Swaps in an antibody Fv against segregation/condensation protein A

Target, segregation/condensation protein A from Pseudomonadota: MITPNKVVPLSASVLGLMTHVLKAGPTPTQLADLFQQVGDKFESIDQFLLTLDVLFLLDRLTVDFSTERIVYAA

Starting Fv and first reference, numbered sequentially along each chain: VH: QVQLVQSGAEVKKPGASVKVSCKASGYTFADYPIHWVRQAPGQGLEWMGYIFAKLRLRKYNEKFKGKATMTSDTSASTAYMELSSLRSDDTAVYYCARGYSFKRWGLDYWGQGTTVTVSS VL: DIVMTQSPSTLSASVGDRVTITCKASQSIDKKLAWYQQKPGKAPKLLISDASTLQSGVPSRFSGSGSGTEFTLTISSLQPDDFATYFCQQYYELPYTFGQGTKLEIK

Predicted starting complex, target first:
């Protein structure tokens, strides 16, 4: 689990950002819809992608970029 | 200096296709979506969709699904929009614009526009 | 689709005047609204995002306000460069939609 650092508040850390992605679910099935709902919480594309990668590694979310689909874990 | 440069004006017959290009410079192309917006003569602006290379996303306004096809070539920093089965009501100026989609949103840099004229 | 309605459609004013353009959304869009300026034959230019945040390089005489369904663009003292057409745009939900435009003309 990624923890916040001294420079970035908890709500802006990857941990806090994961909460935004998880709270958007389980409804969105398309990546574009997820991005529309939560994209404004992120500072950059790299931060968004890192957050998705962490959720994937934790088995909470699967992203298939080739089909542009997402699947939340139960 | 962020800049979007579009391909030149096109005159087409009904039923033809056209492919408009939008070459970006001054920033990392894949890091921001490119939106397409049309403006028919004497009319307002209409959002057609976006392509976001880094996320591998294409999103279309439902009105233009089947009419417009958006693609990109990241190595050339270029976005494309192809319009198929052209009709006279496809006559418009077509703009590309860079989206600023994160904490703040806006179409902050625009191409100069590409006029597509469809006439018999 | 969210319908954006601007008023007035045309506004005549003189240099130095204070003008206000209104944009109304068919449902709440929070503060997810942008304003653009367009001059004849030119691409639109972003003025304001998030209803009230001025884009870098835009003169401070421009300001925006509003939340929910009603928004305003205000120009505190018109300059000759400000005669143009102004569009609002919502980005709350897809498809993004623009208002029909307000043409600001010299009186």
């Amino acid at each position: 689990m990624i923890t916040p650092n001294k420079v970035v508040p908890l709500s802006a850390s990857v941990l806090g950002l994961m909460t935004h992605v998880l709270k958007a679910g389980p409804t969105p099935t398309q990546l574009a819809d997820l991005f529309q709902q939560v994209g404004d919480k992120f500072e950059s594309i790299d931060q968004f992608l890192l957050t998705l990668d962490v959720l994937f590694l934790l088995d909470r979310l699967t992203v298939d970029f080739s089909t542009e689909r997402i699947v939340y874990a139960a | 200096q962020v800049q979007l440069v579009q391909s030149g004006a096109e005159v087409k017959k009904p039923g033809a296709s056209v492919k408009v290009s939008c070459k970006a410079s001054g920033y990392t192309f894949a890091d921001y979506p490119i939106h397409w917006v049309r403006q028919a003569p004497g009319q307002g602006l209409e959002w057609m969709g976006y392509i976001f290379a880094k996320l591998r996303l294409r999103k279309y306004n439902e009105k233009f699904k089947g009419k417009a096809t958006m693609t990109s070539d990241t190595s050339a920093s270029t976005a494309y929009m192809e319009l198929s089965s052209l009709r006279s009501d496809d006559t418009a100026v077509y703009y590309c614009a860079r989206g600023y989609s994160f904490k703040r949103w806006g179409l902050d840099y625009w191409g100069q526009g590409t006029t597509v004229t469809v006439s018999s | 689709d969210i319908v954006m309605t601007q008023s007035p459609s045309t506004l005549s004013a003189s240099v130095g005047d204070r003008v206000t353009i209104t944009c109304k959304a068919s449902q709440s869009i929070d503060k997810k609204l942008a304003w653009y300026q367009q001059k004849p034959g030119k691409a639109p230019k972003l003025l304001i995002s998030d209803a009230s945040t001025l884009q870098s390089g835009v003169p401070s005489r421009f300001s925006g306000s509003g939340s929910g369904t009603e928004f305003t663009l205000t120009i505190s003292s018109l300059q000759p460069d400000d005669f143009a057409t102004y569009f609002c745009q919502q980005y709350y939900e897809l498809p993004y939609t623009f208002g029909q435009g307000t043409k600001l003309e010299i009186k």

All structures and outcomes here were computed, and none was measured.

1. Our model estimated that swapping light lysine 32 to tyrosine and light leucine 94 to serine diminished binding. Lys32 had formed a salt bridge with target Asp40, while Leu94 had only grazed target Gln36. The mutant could not be placed reliably. Tyrosine cannot supply the positive charge, a plausible cost, although neither swap was tested alone.

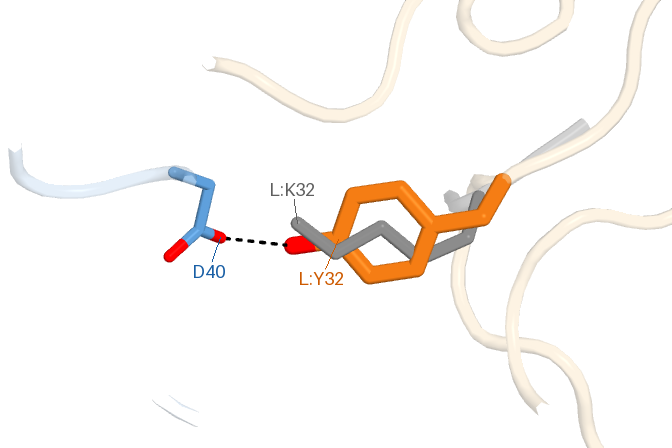
Light lysine 32 to tyrosine beside target Asp40, with the old side chain gray, the new one orange and the target blue. These views use one predicted model apiece and draw its polar contacts as dashes; the text goes by what most predictions agree on, which may be fewer bonds.

2. Changing heavy leucine 57 to asparagine and heavy phenylalanine 102 to serine hurt predicted binding. Leu57 had rested on target Ala32, and Phe102 against target Phe35 and the stretch from Phe42 to Ile45. No dependable pose emerged, but the polar replacements probably covered these largely hydrophobic surfaces poorly.

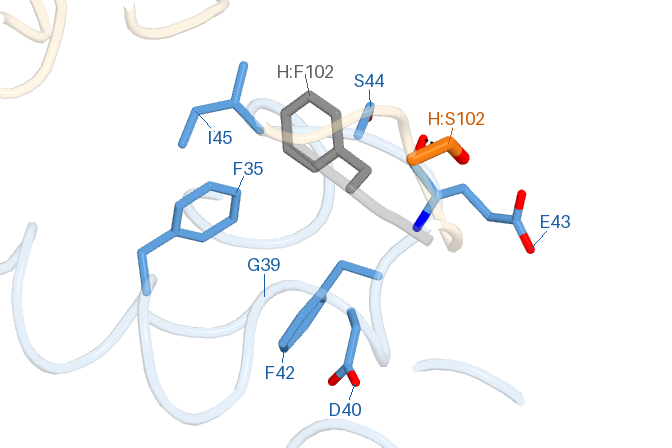
Heavy phenylalanine 102 to serine among target Phe35, Phe42 and Ile45.

3. For light tyrosine 92 to aspartate, the computed effect on complex formation was negligible. Both side chains only brushed target Gln36, suggesting that this position contributed little. The reference stayed unchanged.

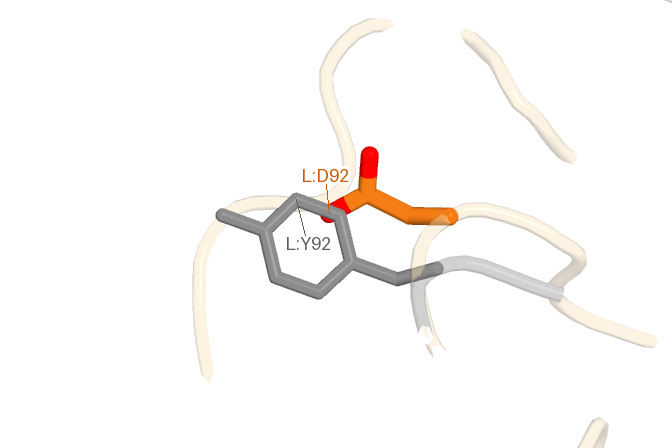
Light tyrosine 92 to aspartate, with no target residue near enough to draw.

4. After swapping heavy arginine 58 to glutamine and heavy lysine 103 to asparagine, predicted affinity was lower. Arg58 had made no steady contact. Lys103 had lain along target Lys41 to Glu43, with a backbone hydrogen bond to Phe42 and a salt bridge to Glu43. Losing that charge pair may have mattered, though the mutant's pose was uncertain.

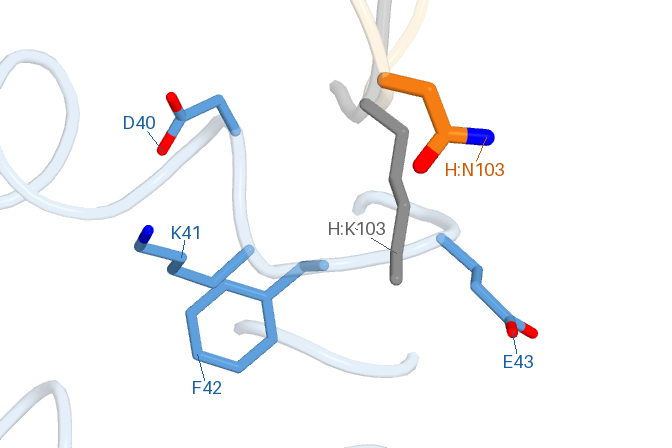
Heavy lysine 103 to asparagine beside target Lys41, Phe42 and Glu43.

5. Our model estimated that heavy leucine 57 to proline with heavy phenylalanine 102 to tyrosine weakened binding. With no trustworthy pose, the fate of their contacts at target Ala32 and around target Phe35 was unknown. Proline may have distorted the binder's loop, or the tyrosine hydroxyl may have suited its hydrophobic surroundings poorly.

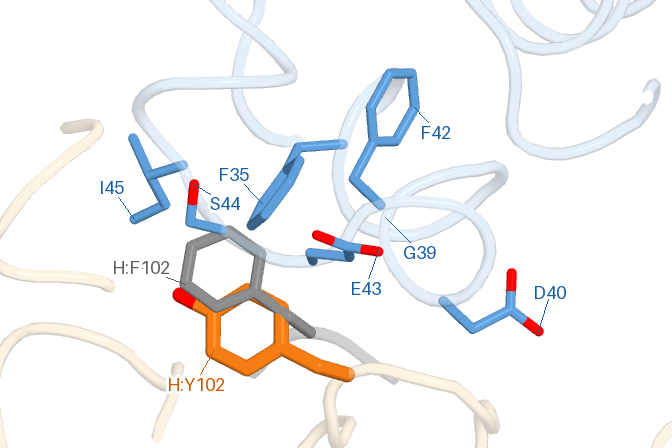
Heavy phenylalanine 102 to tyrosine among target Phe35, Phe42 and Ile45.

6. Changing heavy arginine 56 to glycine and heavy phenylalanine 102 to methionine was neutral for predicted binding. Arg56 had only skimmed target Phe65 and Glu68, and glycine still skimmed Glu68. Met102 lost target Phe35 but kept Phe42 to Ile45, while heavy Leu55, Lys59 and Lys103 gained contacts. A flexible hydrophobic side chain apparently could stand in for the ring. The mutant was not kept.

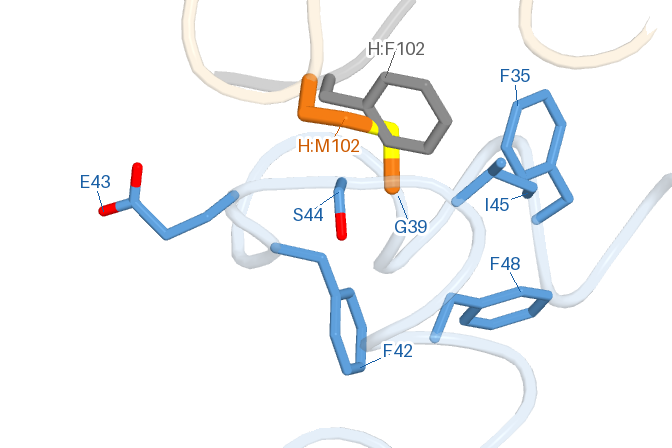
Heavy phenylalanine 102 to methionine among target Phe35, Phe42, Ile45 and Phe48.

7. For heavy aspartate 31 to leucine with heavy lysine 54 to tryptophan, the modelled consequence was a loss of binding. Both original residues had leaned on target Ile45, and Lys54 had also touched target Leu49 and paired with Asp46. The mutant had no reliable pose. Trading that salt bridge for a bulky neutral ring was one possible cause.

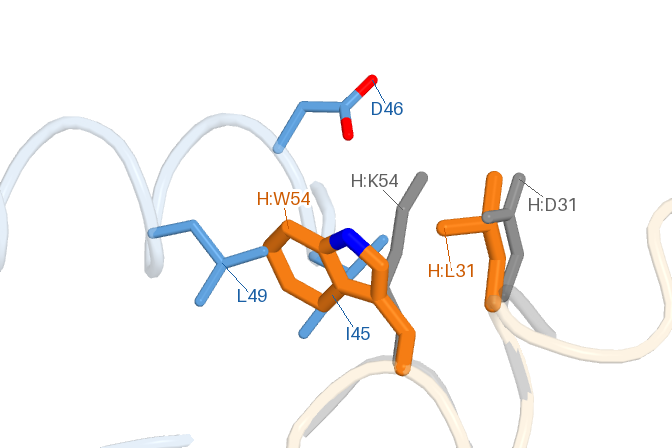
Heavy lysine 54 to tryptophan and aspartate 31 to leucine, overlaid on the reference pose beside target Ile45, Asp46 and Leu49.

8. After swapping heavy arginine 104 to asparagine, predicted affinity was higher. Neither residue held a steady target contact, so the effect seemed indirect, perhaps a resettling of CDR-H3. Heavy Trp105 gained packing against target Gln36, Gly39 and Asp40, while heavy Lys103 lost its packing on target Lys41 and Phe42 and its backbone bond to Phe42. This mutant became the reference.

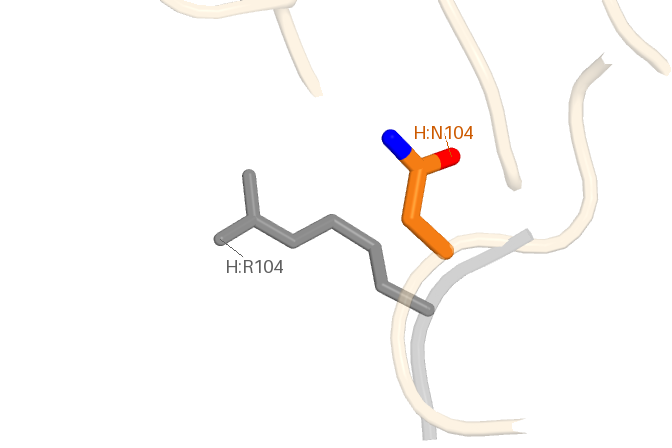
Heavy arginine 104 to asparagine, with no target residue within drawing range.

9. Our model estimated that heavy leucine 55 to isoleucine with light tyrosine 96 to histidine diminished binding. Ile55 kept target Ile45 and Leu49 but no longer reached Phe35 or Phe48, and heavy Lys54 lost target Leu49. His96 preserved tyrosine's hydrogen bond and packing with target Gln36. The contacts thus pointed toward isoleucine's different branching, without isolating it.

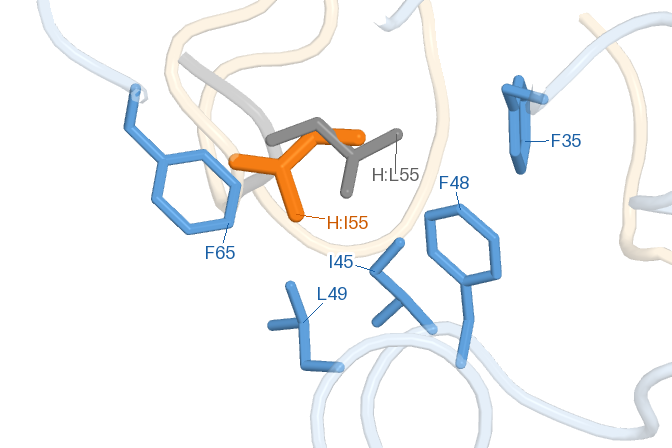
Heavy leucine 55 to isoleucine among target Phe35, Ile45, Phe48 and Leu49.

10. Changing heavy lysine 103 to glutamine and light leucine 94 to arginine was neutral for computed binding. Lys103 had no steady contact in this reference, and Gln103 only grazed target Phe42. Arg94 turned a glancing contact with target Asp33 into a salt bridge, and heavy Lys59 paired with target Glu68. However, heavy Trp105 lost target Gly39 and Asp40, possibly cancelling the gains. The reference stood.

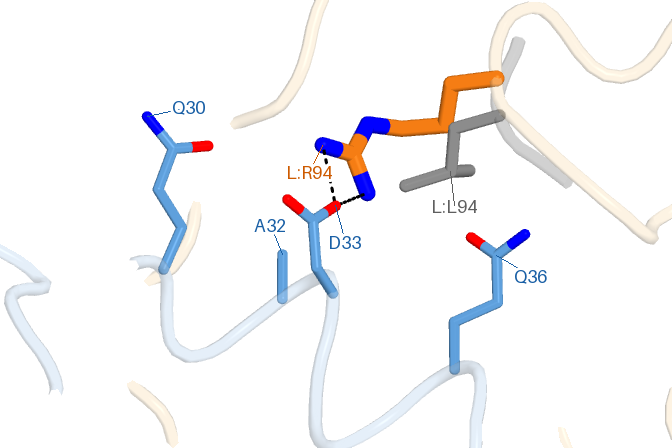
Light leucine 94 to arginine near target Ala32, Asp33 and Gln36.

11. For heavy serine 101 to isoleucine with light leucine 94 to glutamine, the predicted consequence was weaker binding. Ser101 had no steady contact in the reference, and Leu94 only brushed target Asp33 and Gln36. The mutant's placement was uncertain, and the contacts did not explain the loss.

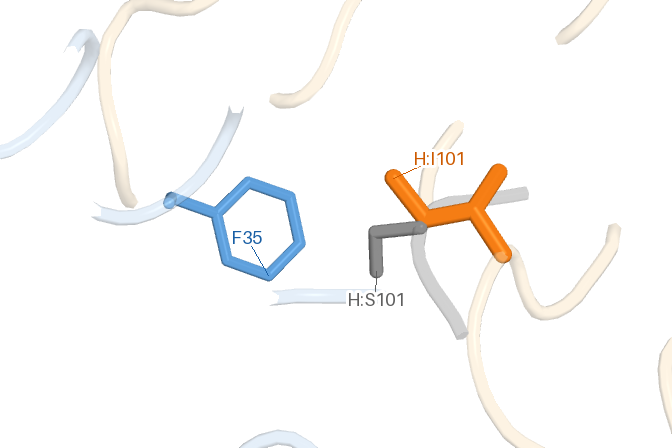
Heavy serine 101 to isoleucine near target Phe35.

12. After swapping heavy leucine 57 to histidine and heavy serine 101 to tyrosine, predicted affinity was far lower. Leu57 had nestled against target Leu31, Ala32 and Glu68, whereas Ser101 had no lasting contact. No convincing pose emerged. Polar histidine may have fitted leucine's site badly, or tyrosine may have crowded CDR-H3.

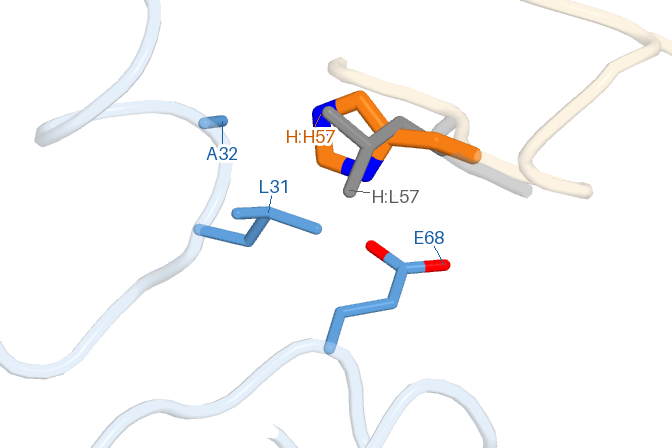
Heavy leucine 57 to histidine, overlaid on the reference pose beside target Leu31, Ala32 and Glu68.

13. Our model estimated that heavy lysine 54 to leucine with light tyrosine 96 to tryptophan greatly diminished binding. Lys54 had lain against target Ile45 and Leu49 and paired with Asp46, and Tyr96 had hydrogen-bonded to target Gln36. The complex could not be modelled reliably. The missing charge and the larger ring were both plausible causes.

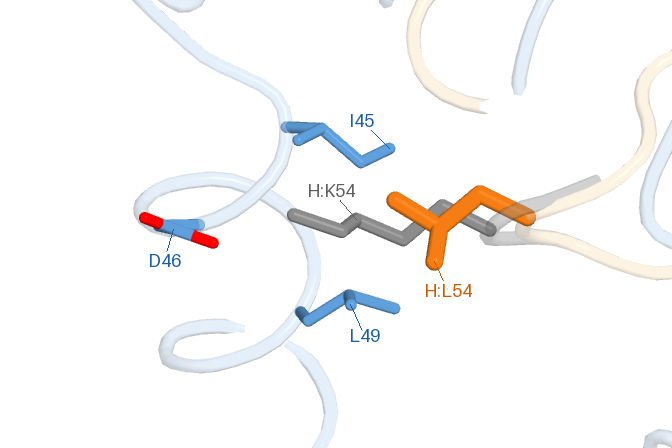
Heavy lysine 54 to leucine beside target Ile45, Asp46 and Leu49.

14. Changing heavy leucine 57 to phenylalanine and light tyrosine 91 to leucine hurt predicted binding. The pose was unresolved, but phenylalanine may have been too large for the site at target Leu31, Ala32 and Glu68. Tyr91 had bonded to target Gln36 through its backbone, so any effect on that bond was presumably indirect.

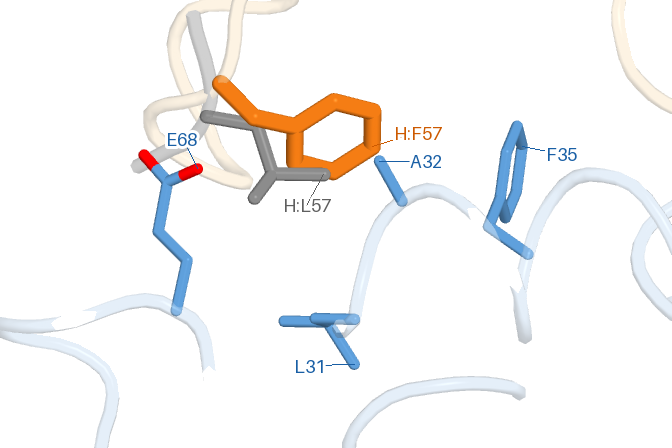
Heavy leucine 57 to phenylalanine near target Leu31, Ala32, Phe35 and Glu68.

15. For heavy aspartate 31 to asparagine with heavy phenylalanine 52 to leucine, the computed consequence was a loss of binding. Asn31 kept target Ile45 and removed a like charge near target Asp46, while Leu52 still met target Phe35 and Ile45. These contacts did not account for the loss, though leucine may have buried less surface than the ring.

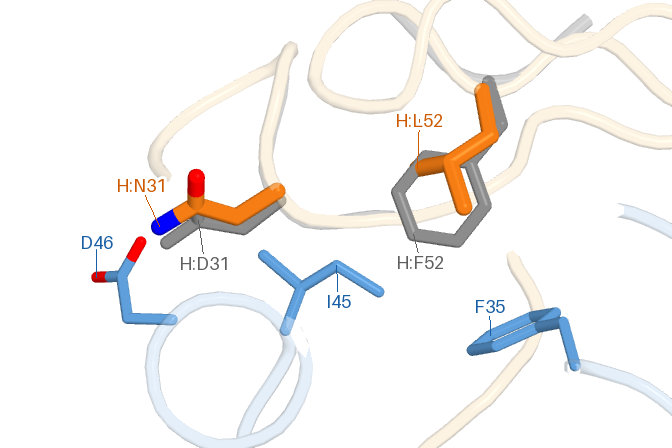
Heavy phenylalanine 52 to leucine and aspartate 31 to asparagine beside target Phe35, Ile45 and Asp46.

16. After swapping heavy phenylalanine 102 to methionine and light tyrosine 96 to glutamate, predicted affinity was far higher. Met102 exchanged target Phe42 for Phe35 and kept Glu43 to Ile45. Glu96 retained the hydrogen bond to target Gln36 without the ring's packing. Light Lys32 also bonded to the backbone of target Gln37, and light Leu94 reached target Ala32. Methionine's appearance in neutral mutant 6 hinted that glutamate, a good hydrogen-bond acceptor, mattered, but the backgrounds differed. Both swaps entered the reference.

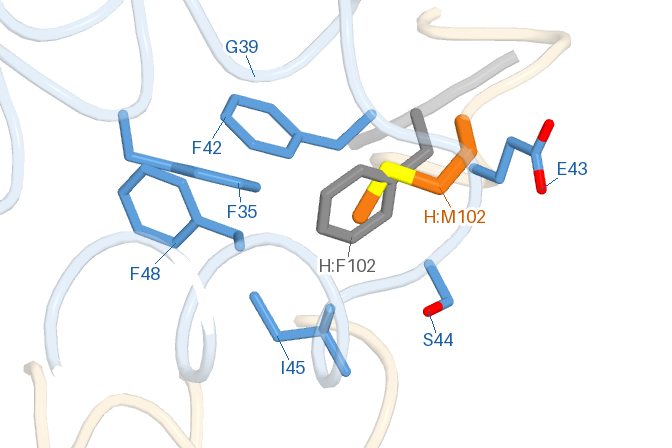
Heavy phenylalanine 102 to methionine beside target Phe35 and Phe42 to Ile45.

17. Our model estimated that heavy alanine 53 to valine with heavy glycine 99 to proline greatly boosted binding. Neither position steadily touched the target before or after. Heavy Lys103 gained a hydrogen bond to the backbone of target Lys41 and packing on Phe42 and Glu43, while heavy Lys54 lost target Leu49 and light Lys32 lost its bond to target Gln37. Either swap might have stiffened its loop in a useful shape. Both were kept.

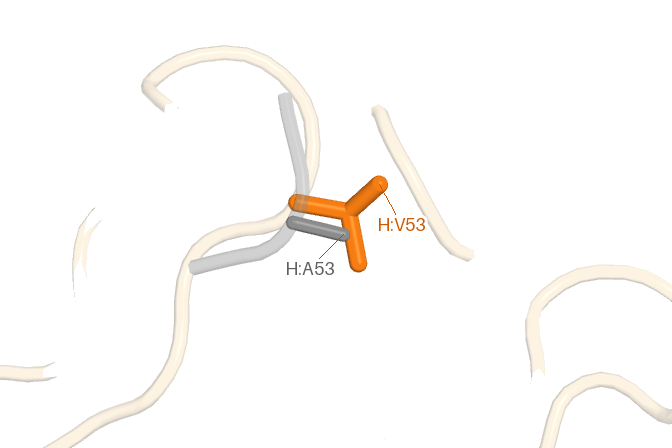
Heavy alanine 53 to valine, with no target residue close enough to show.

Mutant 17 was the best overall, with a confidently modelled interface and far stronger predicted binding than the start. It carried heavy Val53, Pro99, Met102 and Asn104, and light Glu96.

Final sequence: VH: QVQLVQSGAEVKKPGASVKVSCKASGYTFADYPIHWVRQAPGQGLEWMGYIFVKLRLRKYNEKFKGKATMTSDTSASTAYMELSSLRSDDTAVYYCARPYSMKNWGLDYWGQGTTVTVSS VL: DIVMTQSPSTLSASVGDRVTITCKASQSIDKKLAWYQQKPGKAPKLLISDASTLQSGVPSRFSGSGSGTEFTLTISSLQPDDFATYFCQQYYELPETFGQGTKLEIK

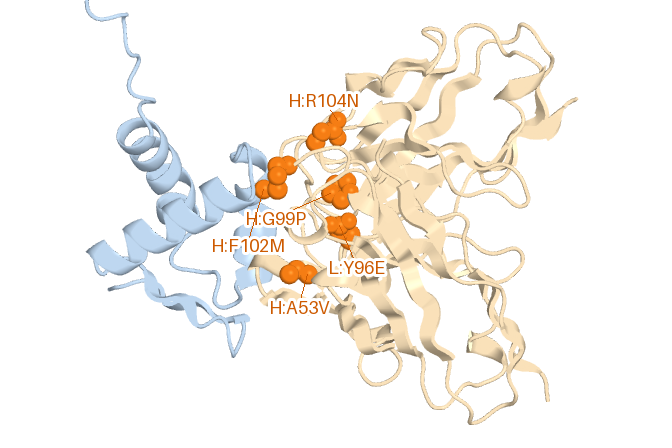
The final complex, with the target pale blue, the binder pale orange and side chains that differ from the start as orange spheres.

The predictions favored hydrophobic cover for target Phe35 and Ile45, supplied by heavy Phe52, Leu55 and methionine or phenylalanine at heavy 102. Alongside, heavy Leu57 covered target Leu31 and Ala32, and heavy Trp105 lay across target Phe35, Gln36, Gly39 and Asp40. Around this patch, positive side chains met the target's acids: heavy Lys54 at Asp46, heavy Lys103 at Glu43 and light Lys32 at Asp40. Target Gln36 took hydrogen bonds from light Glu96 and the backbone of light Tyr91. The predictions also favored heavy Asn104 and the pair Val53 and Pro99, which probably shaped the loops without steadily touching the target.

The predictions argued against mutants that removed the charge at heavy 54 or light 32, replaced heavy Phe52, Leu55 or Leu57, enlarged heavy Ser101, put a hydroxyl at heavy 102, or placed histidine or tryptophan at light 96. Each of these warnings came from paired swaps, so the blame for any single residue remained an inference.